The target was 2-dehydro-3-deoxygluconokinase from bacteria.

Target sequence: MATNGRRRSHPGSGQSWGAHSVSTKPEALDVLSMGETMALLVAQEPGPLAGVQSFTKRIAGADTNVAIGLARLGFKVGWVSRLGADSFGSYVRTTVEAEGVDTSQVEIDLQRSTGFMLKSRSVDGSDPSIEYYRRGSAASQLSMGHLSTDYALRARHVHTTGITPALSPAARELVAHAMQTLRAAGRSVSFDPNLRPSLWPDTATMRDTLNDLARHADWVLPGIDEGKLLTGQNTPADIAAWYLDRDAKVVVIKQGAQGAYFRTAAGEQGHVPGVPVPVVVDTVGAGDAFAVGIISAQLEGLSWQRALRRANWIASRALQVVGDMEGLPTRAELIAQNLE

Starting minibinder sequence: MSDDELRYTYSYERTDGDVTARLDLNYSGDDNTAYLEVRKGDGKFVRYGRFPLDDNLTKEEIEELSEEEMEELAEDFLEDHLDEVDELIEKFKQ

Computed backbone of the complex, before any changes:
Amino acid sequence: MATNGRRRSHPGSGQSWGAHSVSTKPEALDVLSMGETMALLVAQEPGPLAGVQSFTKRIAGADTNVAIGLARLGFKVGWVSRLGADSFGSYVRTTVEAEGVDTSQVEIDLQRSTGFMLKSRSVDGSDPSIEYYRRGSAASQLSMGHLSTDYALRARHVHTTGITPALSPAARELVAHAMQTLRAAGRSVSFDPNLRPSLWPDTATMRDTLNDLARHADWVLPGIDEGKLLTGQNTPADIAAWYLDRDAKVVVIKQGAQGAYFRTAAGEQGHVPGVPVPVVVDTVGAGDAFAVGIISAQLEGLSWQRALRRANWIASRALQVVGDMEGLPTRAELIAQNLE
Amino acid sequence: MSDDELRYTYSYERTDGDVTARLDLNYSGDDNTAYLEVRKGDGKFVRYGRFPLDDNLTKEEIEELSEEEMEELAEDFLEDHLDEVDELIEKFKQ
């Protein structure tokens, strides 16, 4: 027999104690995301970072780029992370929360700092330099205890990347656990390898670890060069076949300006050309923007062909705006493009 | 469909000035966890810690216990962790 909640006061000023039981379904979520999101300091002037005096503060994280993109399209998204008890941690949490993402599961670490990164401003067409200050960060301490089964099972879908598993063995276990929990419950699972070789001791360890994780995914979303490195195959069709032979249900190969290729376990395949972008402003986050398109379209029951059209367009938007998530569209913008 | 599971939740709050600390106990069977949280003013609670509750208490065991027995477990846990609540409040008072 269950009781409804009630509060019982303890002696003393400003105290209260309550008891209740709940036998009803927890509030549903559409998507679960997890990982490290950092403060990003973008140089306001060109030149080596050591000489830069002024920065614009933003956030950066593949996990929150996808969460925010989906929230902007009207999905209910939960975000699991760990942040420091510091100004950057407060900034990251409140920025993500302001986008409508559920941050109730974010834990504050009283000992370790929020990671951050510096990004130079390039004026000669060269890639900006990036310096990471994330070793031993609060998010590197993510573990299975940060995701309850109750919270995980509120979601219809979990999106994962190869970045979070690289942070620590415990974070790797968390990602695998989330994927296995959702897939065992008949929910969908996506995995974007999103390679960060500098976070791994060597390429073989990265490849083996990420391909082991990919076995738990329904949708595997590598870029063409990532797929070549991870599988040893040379074409989109062969890369897709490689993952389909290893328990994936759908493989999408991102080809940048050439668009994207997909192949399903049921035998459907196709190619969708890219959206022309006359001037590329910022390539960071384009893969995450693509994932937003895929996930949103699939949760709405669109065909894979239409999912790729949406994903290519959202990625093209991200390429045209400075910042990781700033170019991600609203639902109204999506509708205006006939991509609903 | 297996969302009609019995669970018990208990909440203890203490406020000092504009700082409120909360210990939120969740007995759900497979993942029995207490959360330590803080709120400043009328803001949202932010999570700072978690503690396992009565390790390995299963869904079946929770269903077999009375409400009075569950409340006693929760009160014993609270009594063991009142110092953590007080310490968190002192850390965040300004």
């Amino acid at each position: 027999m269950a009781t409804n909640g009630r509060r019982r006061s303890h002696p003393g000023s400003g105290q209260s104690w309550g008891a209740h039981s709940v036998s009803t379904k927890p509030e549903a979520l559409d998507v679960l995301s997890m990982g490290e999101t950092m403060a990003l300091l973008v140089a306001q002037e060109p030149g080596p970072l050591a000489g830069v005096q002024s920065f614009t503060k933003r956030i950066a994280g593949a996990d929150t780029n996808v969460a925010i993109g989906l929230a902007r399209l009207g999905f209910k998204v939960g975000w699991v992370s760990r942040l420091g008890a510091d100004s950057f941690g407060s900034y990251v949490r409140t920025t993500v929360e302001a986008e409508g993402v559920d941050t109730s599961q974010v834990e504050i670490d009283l000992q370790r700092s929020t990671g951050f990164m510096l990004k130079s401003r390039s004026v000669d067409g060269s890639d900006p330099s990036i310096e990471y200050y994330r070793r031993g960060s609060a998010a590197s301490q993510l573990s299975m205890g940060h995701l309850s089964t109750d919270y995980a099972l509120r979601a219809r879908h979990v999106h994962t990347t190869g970045i979070t598993p690289a942070l620590s063995p415990a974070a790797r276990e968390l990602v695998a656990h989330a994927m296995q929990t959702l897939r065992a419950a008949g929910r969908s699972v996506s995995f974007d390898p999103n390679l960060r070789p500098s976070l791994w001791p060597d390429t073989a360890t990265m490849r083996d670890t990420l391909n082991d994780l990919a076995r738990h995914a329904d949708w595997v979303l590598p870029g063409i060069d990532e797929g070549k490195l991870l599988t040893g195959q040379n074409t989109p069709a062969d890369i897709a076949a490689w993952y389909l032979d290893r328990d994936a249900k759908v493989v999408v190969i991102k080809q940048g300006a050439q668009g994207a290729y997909f192949r399903t376990a049921a035998g459907e395949q196709g190619h969708v050309p890219g959206v022309p972008v006359p001037v590329v402003v910022d390539t960071v986050g384009a893969g995450d923007a693509f994932a937003v398109g895929i996930i949103s379209a699939q949760l709405e029951g669109l065909s894979w062909q239409r999912a790729l059209r949406r994903a290519n367009w959202i990625a093209s938007r991200a390429l045209q705006v400075v910042g990781d998530m700033e170019g991600l569209p609203t639902r109204a913008e999506l509708i205006a493009q006939n991509l609903e | 469909m297996s969302d009609d599971e019995l669970r018990y939740t208990y909440s203890y709050e203490r406020t000092d000035g504009d700082v409120t600390a909360r210990l939120d106990l969740n007995y759900s069977g497979d993942d029995n966890t207490a959360y330590l949280e803080v709120r400043k003013g009328d803001g949202k609670f932010v999570r700072y810690g978690r503690f396992p509750l009565d390790d390995n208490l299963t869904k079946e065991e929770i269903e077999e216990l009375s409400e009075e027995e569950m409340e006693e477990l929760a009160e014993d846990f609270l009594e063991d962790h009142l110092d953590e609540v007080d310490e968190l409040i002192e850390k965040f008072k300004q």

All structures and outcomes described here came from computation, and no affinity was measured.

## Step 1: Tyr10 and Glu75

Phenylalanine in place of both Tyr10, on the binder's first strand, and Glu75, on its second helix, was predicted to boost binding. Phe10 kept the tyrosine's contact with target Trp17 and added Ala19. Phe75 also stayed against Trp17, and lay along target Arg8 where the glutamate had formed a salt bridge. A less polar surround may have suited the tryptophan ring, although neither swap was tested alone. Both entered the working design.

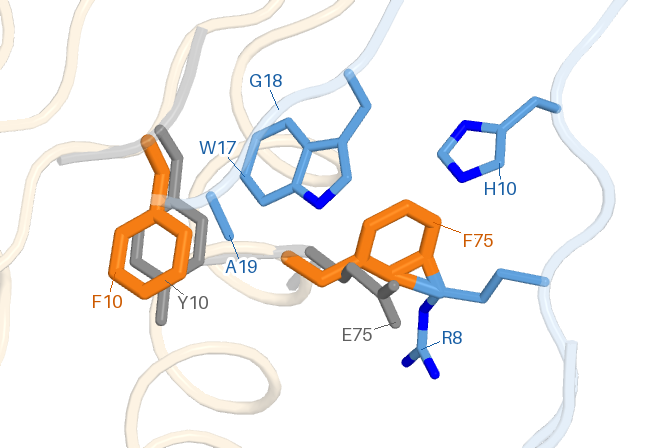
Phenylalanine in place of Tyr10 and Glu75 near target Arg8, Trp17 and Ala19, with old side chains gray, new ones orange and target residues blue. Dashes in these pictures mark polar contacts in a single prediction; some don't hold up in repeat predictions, and the text doesn't count them.

## Step 2: Thr9 and Phe10

Arginine in place of Thr9, with leucine in place of Phe10, was strongly disfavored by the calculation. Arg9 kept the backbone hydrogen bond to target His20 and packed against that residue, but Leu10 touched only Ala19, losing Trp17. Further along, binder Glu13 and Thr15 lost their backbone pairing with target Ser16 and Gly14. The aromatic ring may have helped hold the strands together, though the arginine could have shared the blame. Both swaps were dropped.

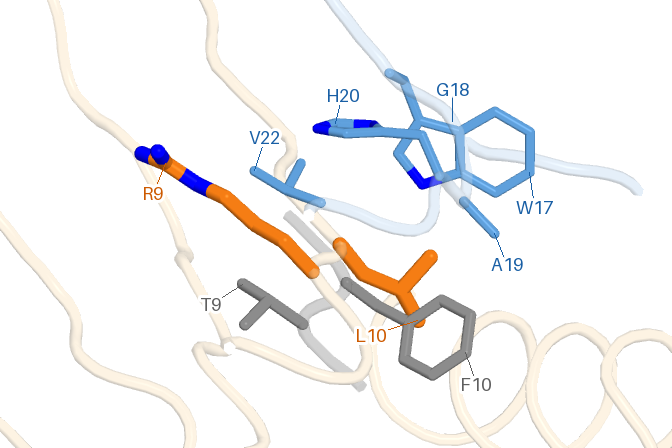
Arginine in place of Thr9 and leucine in place of Phe10, beside target Trp17, Ala19 and His20.

## Step 3: Phe75

With arginine in place of Phe75, predicted binding was essentially unchanged. The new side chain still rested on target Trp17 but left Arg8. This helix position evidently did not require an aromatic ring, perhaps because arginine's long stem and flat tip could also cover a tryptophan. The working design retained phenylalanine.

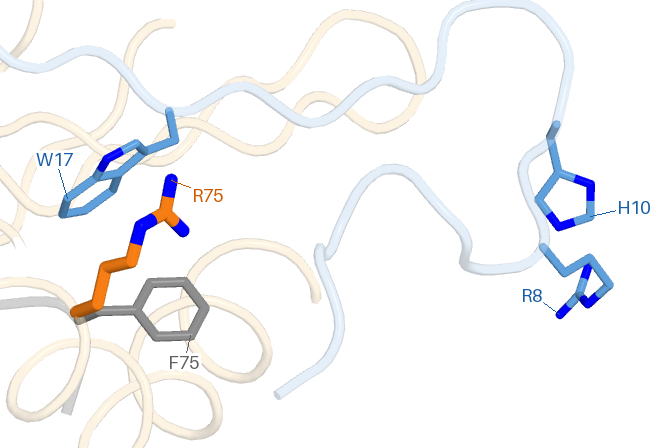
Arginine in place of Phe75, with target Arg8, His10 and Trp17.

## Step 4: Asp30 and Arg50

The calculation favored leucine in place of Asp30 together with histidine in place of Arg50. In a binder loop, Asp30 had touched target Thr149 while sitting close to the like charge of Asp150; leucine packed against both. On the fourth strand, His50 exchanged arginine's salt bridge to target Glu107 for a hydrogen bond and kept its hold on the Gly145 backbone. It still lay against His146, without the former hydrogen bond, and no longer put a positive charge near target Arg82. Either swap could therefore have relieved repulsion, and both were carried forward.

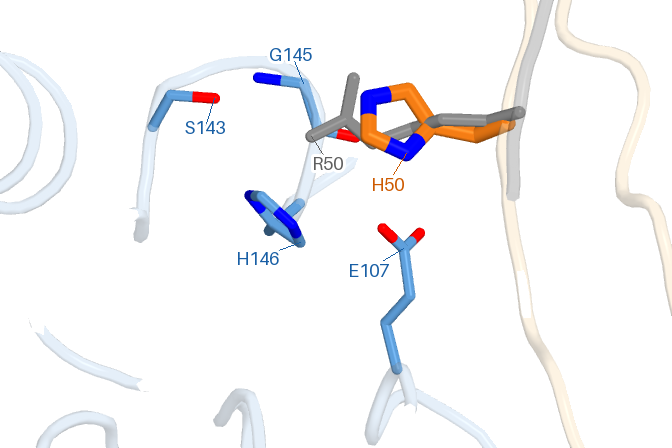
Histidine in place of Arg50, among target Glu107, Gly145 and His146.

## Step 5: Arg7 and Glu68

Glutamate in place of Arg7 and tryptophan in place of Glu68 were together predicted to diminish binding. Arg7, in the loop before the first strand, had made a backbone hydrogen bond with target Val22. Glu7 lost it and brought a negative charge close to target Asp150. Helix position 68 had no stable contact in either form, making repulsion at position 7 a plausible but unproven cause. Neither swap was kept.

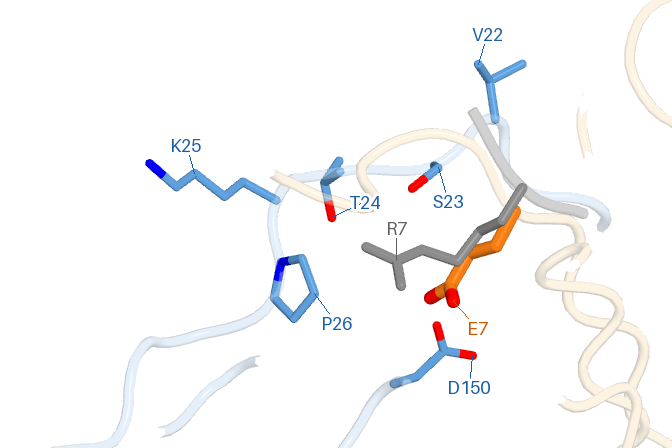
Glutamate in place of Arg7, near target Val22, Pro26 and Asp150.

## Step 6: Val46

Leucine in place of Val46, on the binder's fourth strand, was favored by the calculation. Valine had packed against target Ile108, whereas leucine lay against Arg93 in a target helix. Its extra reach may have fitted the hydrocarbon stem of that arginine better. As the only swap in this step, it accounted for the gain, and it joined the working design.

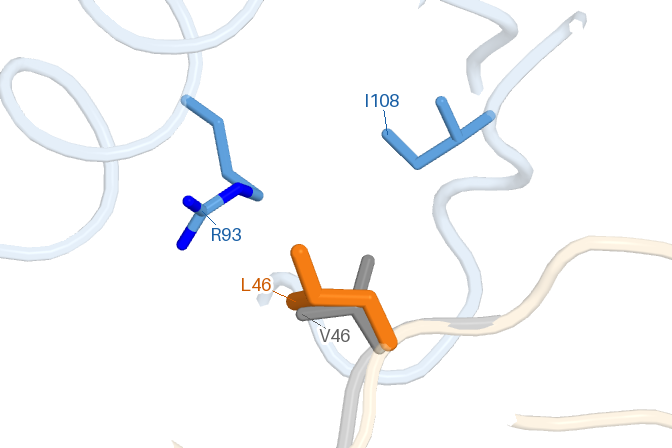
Leucine in place of Val46, with target Arg93 and Ile108.

## Step 7: Ala74 and Leu78

Leucine in place of Ala74, combined with phenylalanine in place of Leu78, was disfavored by the calculation. Both original residues had faced target Trp17 from the second helix, yet neither larger replacement maintained a target contact. The backbone bond between binder Glu13 and target Ser16 also disappeared. Added bulk probably disturbed the seat of the tryptophan and the neighboring strand pairing, so alanine and leucine stayed.

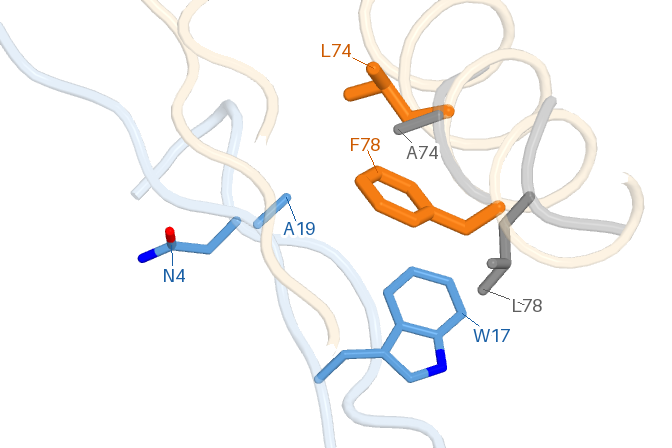
Leucine in place of Ala74 and phenylalanine in place of Leu78, shown with target Trp17 and Ala19.

## Step 8: Arg14 and Ile89

The prediction hardly moved with lysine in place of Arg14 and leucine in place of Ile89. On the first strand, lysine packed against target Gln15 as arginine had, consistent with their similar length and charge. Position 89, in the second helix, made no lasting target contact either way. The pair was set aside.

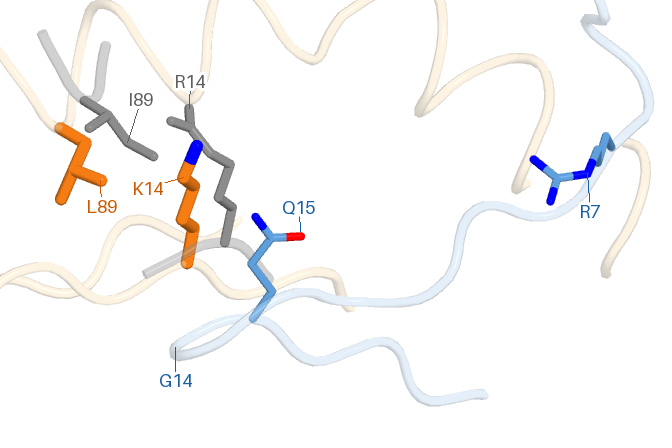
Lysine in place of Arg14 and leucine in place of Ile89, with target Gly14 and Gln15.

## Step 9: Leu6

Isoleucine in place of Leu6 was neither favored nor disfavored. Leucine had only grazed target Val22 from the binder's opening loop, so its isomer lost little by having no stable contact. New contacts between binder Glu67 and target Ser21 brought no evident benefit, and Leu6 remained.

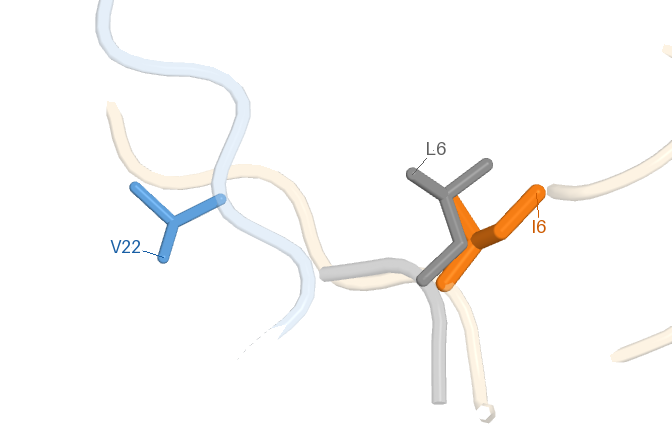
Isoleucine in place of Leu6, near target Val22.

## Step 10: Ser2 and Thr9

Glutamate in place of both Ser2 and Thr9 left predicted binding about level. Position 2, near the binder's amino terminus, did not engage the target before or after. Glu9 preserved the backbone pairing with target His20, added a further hydrogen bond to it and packed on Val22. These additions produced no net gain, and the swaps were not adopted.

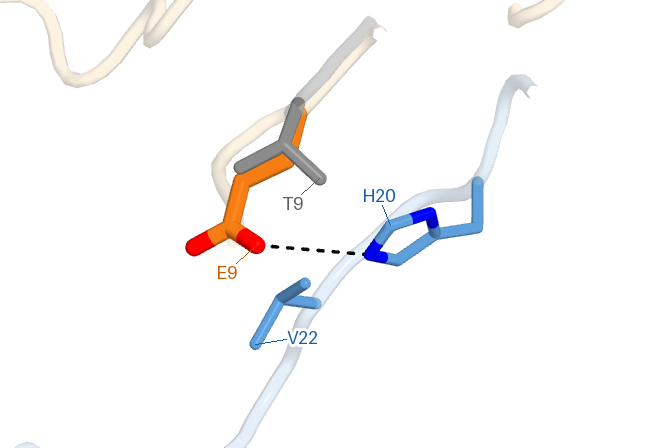
Glutamate in place of Thr9, beside target His20 and Val22.

## Step 11: Asp4

The calculation was indifferent to asparagine in place of Asp4. The aspartate, in the opening loop, had brushed target Ser23, Thr24 and Lys25, while asparagine settled against Ser23. The negative charge apparently contributed little at this edge of the interface. The working design stayed as it was.

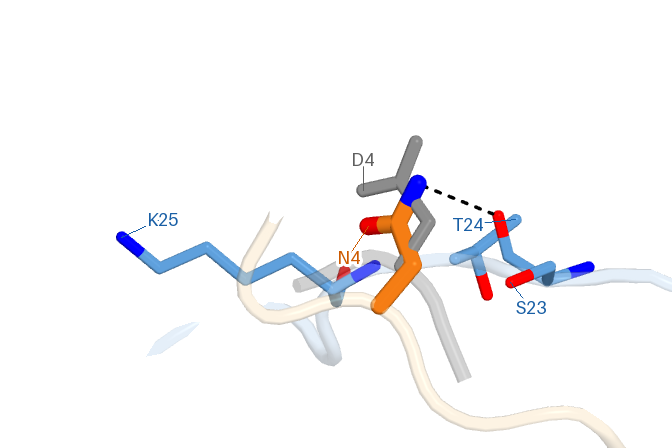
Asparagine in place of Asp4, alongside target Ser23, Thr24 and Lys25.

## Step 12: Tyr12 and Leu46

Alanine in place of Tyr12, with valine in place of Leu46, was predicted to diminish binding. On the first strand, tyrosine had packed against target Gln15 and Trp17 and hydrogen-bonded to the glutamine; alanine merely skimmed Gly18 and Ala19. Val46 returned from target Arg93 to Ile108. The binder shifted, losing its backbone bonds to target His20 and Val22. Removing the ring probably loosened the strand, but undoing step 6 could itself have explained a decline. Both swaps were discarded.

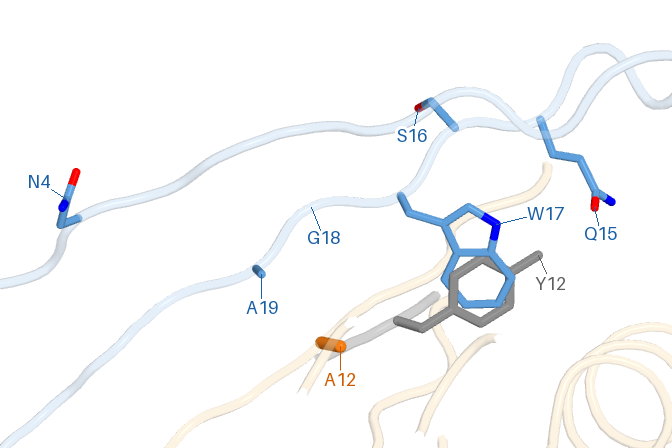
Alanine in place of Tyr12, with target Gln15, Trp17, Gly18 and Ala19.

## Step 13: Asp4 and Tyr12

Asparagine in place of Asp4 and phenylalanine in place of Tyr12 made no appreciable difference to predicted binding. Asn4 now touched target Ser23 and Thr24 and bonded to the Lys25 backbone. Phe12 kept the packing on target Gln15 and Trp17 but lost the hydrogen bond to Gln15, which gained one from binder Arg14. Since Asn4 alone had been neutral, the tyrosine hydroxyl appeared dispensable when the ring remained. Neither swap was taken forward.

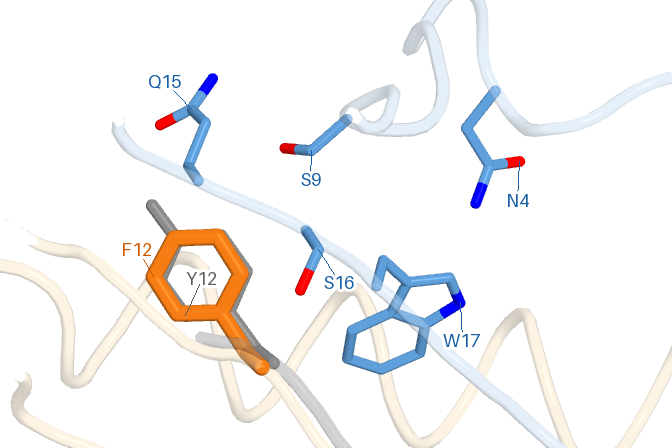
Phenylalanine in place of Tyr12, next to target Gln15 and Trp17.

## Step 14: Arg14 and Lys59

Lysine in place of Arg14, this time with arginine in place of Lys59, drew no preference from the calculation. Lys14 again reproduced the contact with target Gln15, and position 59, in the first helix, had no steady partner on the target. Both swaps conserved charge, and neither was retained.

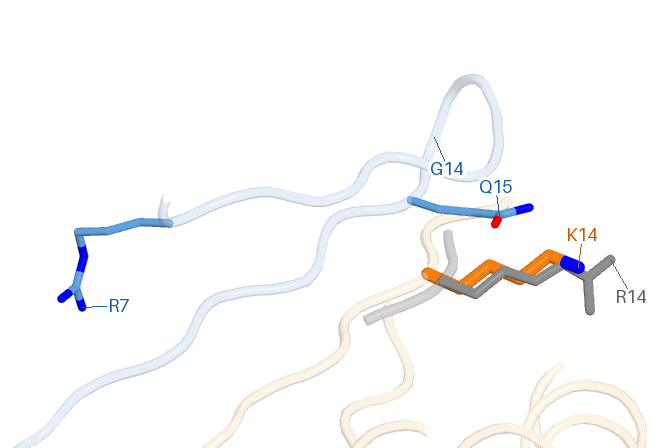
Lysine in place of Arg14, by target Gly14 and Gln15.

## Step 15: Arg7 and Glu71

Predicted binding held steady with serine in place of Arg7 and methionine in place of Glu71. In the current working design, Arg7 had bonded to the backbone of target Val22, packed on Pro26 and formed a salt bridge with Asp150; serine only brushed Ser21 and Val22. In the second helix, Met71 gave up glutamate's hydrogen bond and packing with target Trp17 and touched Ala2. The contacts did not explain why these losses cost so little. Set against step 5, the result suggested that avoiding an acid at position 7 mattered more than the salt bridge. The original residues stayed.

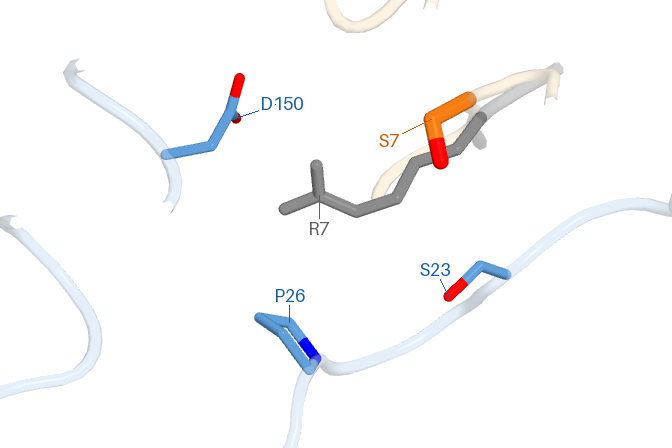
Serine in place of Arg7, with target Ser23, Pro26 and Asp150.

## Step 16: Ser11 and Thr15

Leucine in place of Ser11 and asparagine in place of Thr15 scarcely altered the prediction. These first-strand positions kept their backbone hydrogen bonds to target Gly18 and Gly14, respectively. Pairing through main-chain atoms probably left considerable freedom in the side chains. The swaps were not kept.

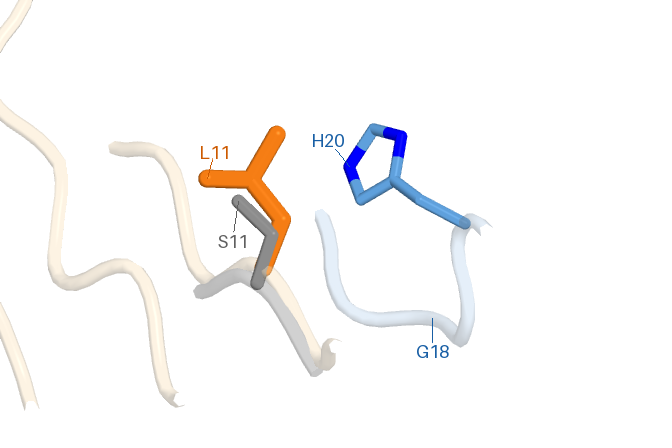
Leucine in place of Ser11, near target Gly18 and His20.

## Step 17: Asp4 and Glu13

For leucine in place of Asp4 and lysine in place of Glu13, the computed outcome was about even. Leu4 reduced the loop's already faint contacts to a light touch on target Thr24. Lys13 maintained the backbone bond to target Ser16 despite its reversed charge, as expected of a position acting through its main chain. The working design was left unchanged.

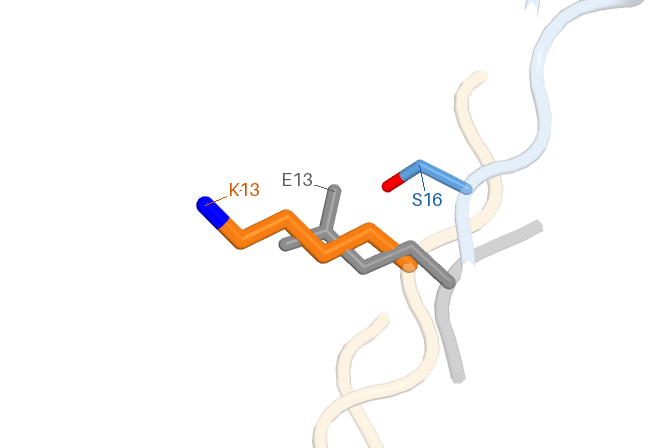
Lysine in place of Glu13, opposite target Ser16.

## What the predictions favored

The best design was the working design from step 6, carrying Phe10, Leu30, Leu46, His50 and Phe75. It was predicted to bind far better than the starting design, with a confidently modelled interface.

Final sequence: MSDDELRYTFSYERTDGDVTARLDLNYSGLDNTAYLEVRKGDGKFLRYGHFPLDDNLTKEEIEELSEEEMEELAFDFLEDHLDEVDELIEKFKQ

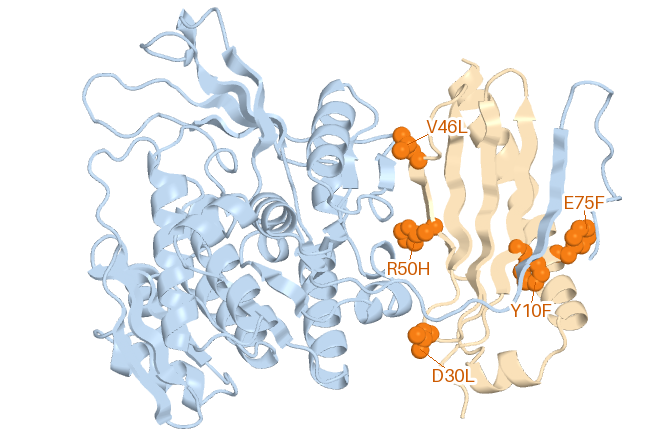
The final complex, with the target pale blue, the binder pale orange and side chains that differ from the start shown as orange spheres.

The predictions favored a binder strand paired with target Gly14 to Val22. Binder positions 9, 11, 13 and 15 supplied backbone hydrogen bonds and accepted other side chains, although arginine at 9 appeared only in a strongly disfavored pair. Target Trp17 was best enclosed by aromatic rings at binder positions 10 and 12, alanine at 74, leucine at 78, and phenylalanine or arginine at 75.

On the other part of the site, the calculation preferred leucine at binder position 46 against target Arg93, and the combination of leucine at 30 beside Thr149 and Asp150 with histidine at 50 beside Glu107 and His146. Binder Arg47, Tyr48 and Phe92 covered the target stretch from Gln105 to Leu110, while Ser28, Asp31 and Lys44 added polar contacts, but none of these was varied.

The features to avoid, each inferred from paired swaps, were loss of the rings at binder positions 10 and 12, extra bulk at 74 and 78, and acidic residues at 7 or 30 near target Asp150. Swaps at the fringe or away from the interface offered no predicted gain.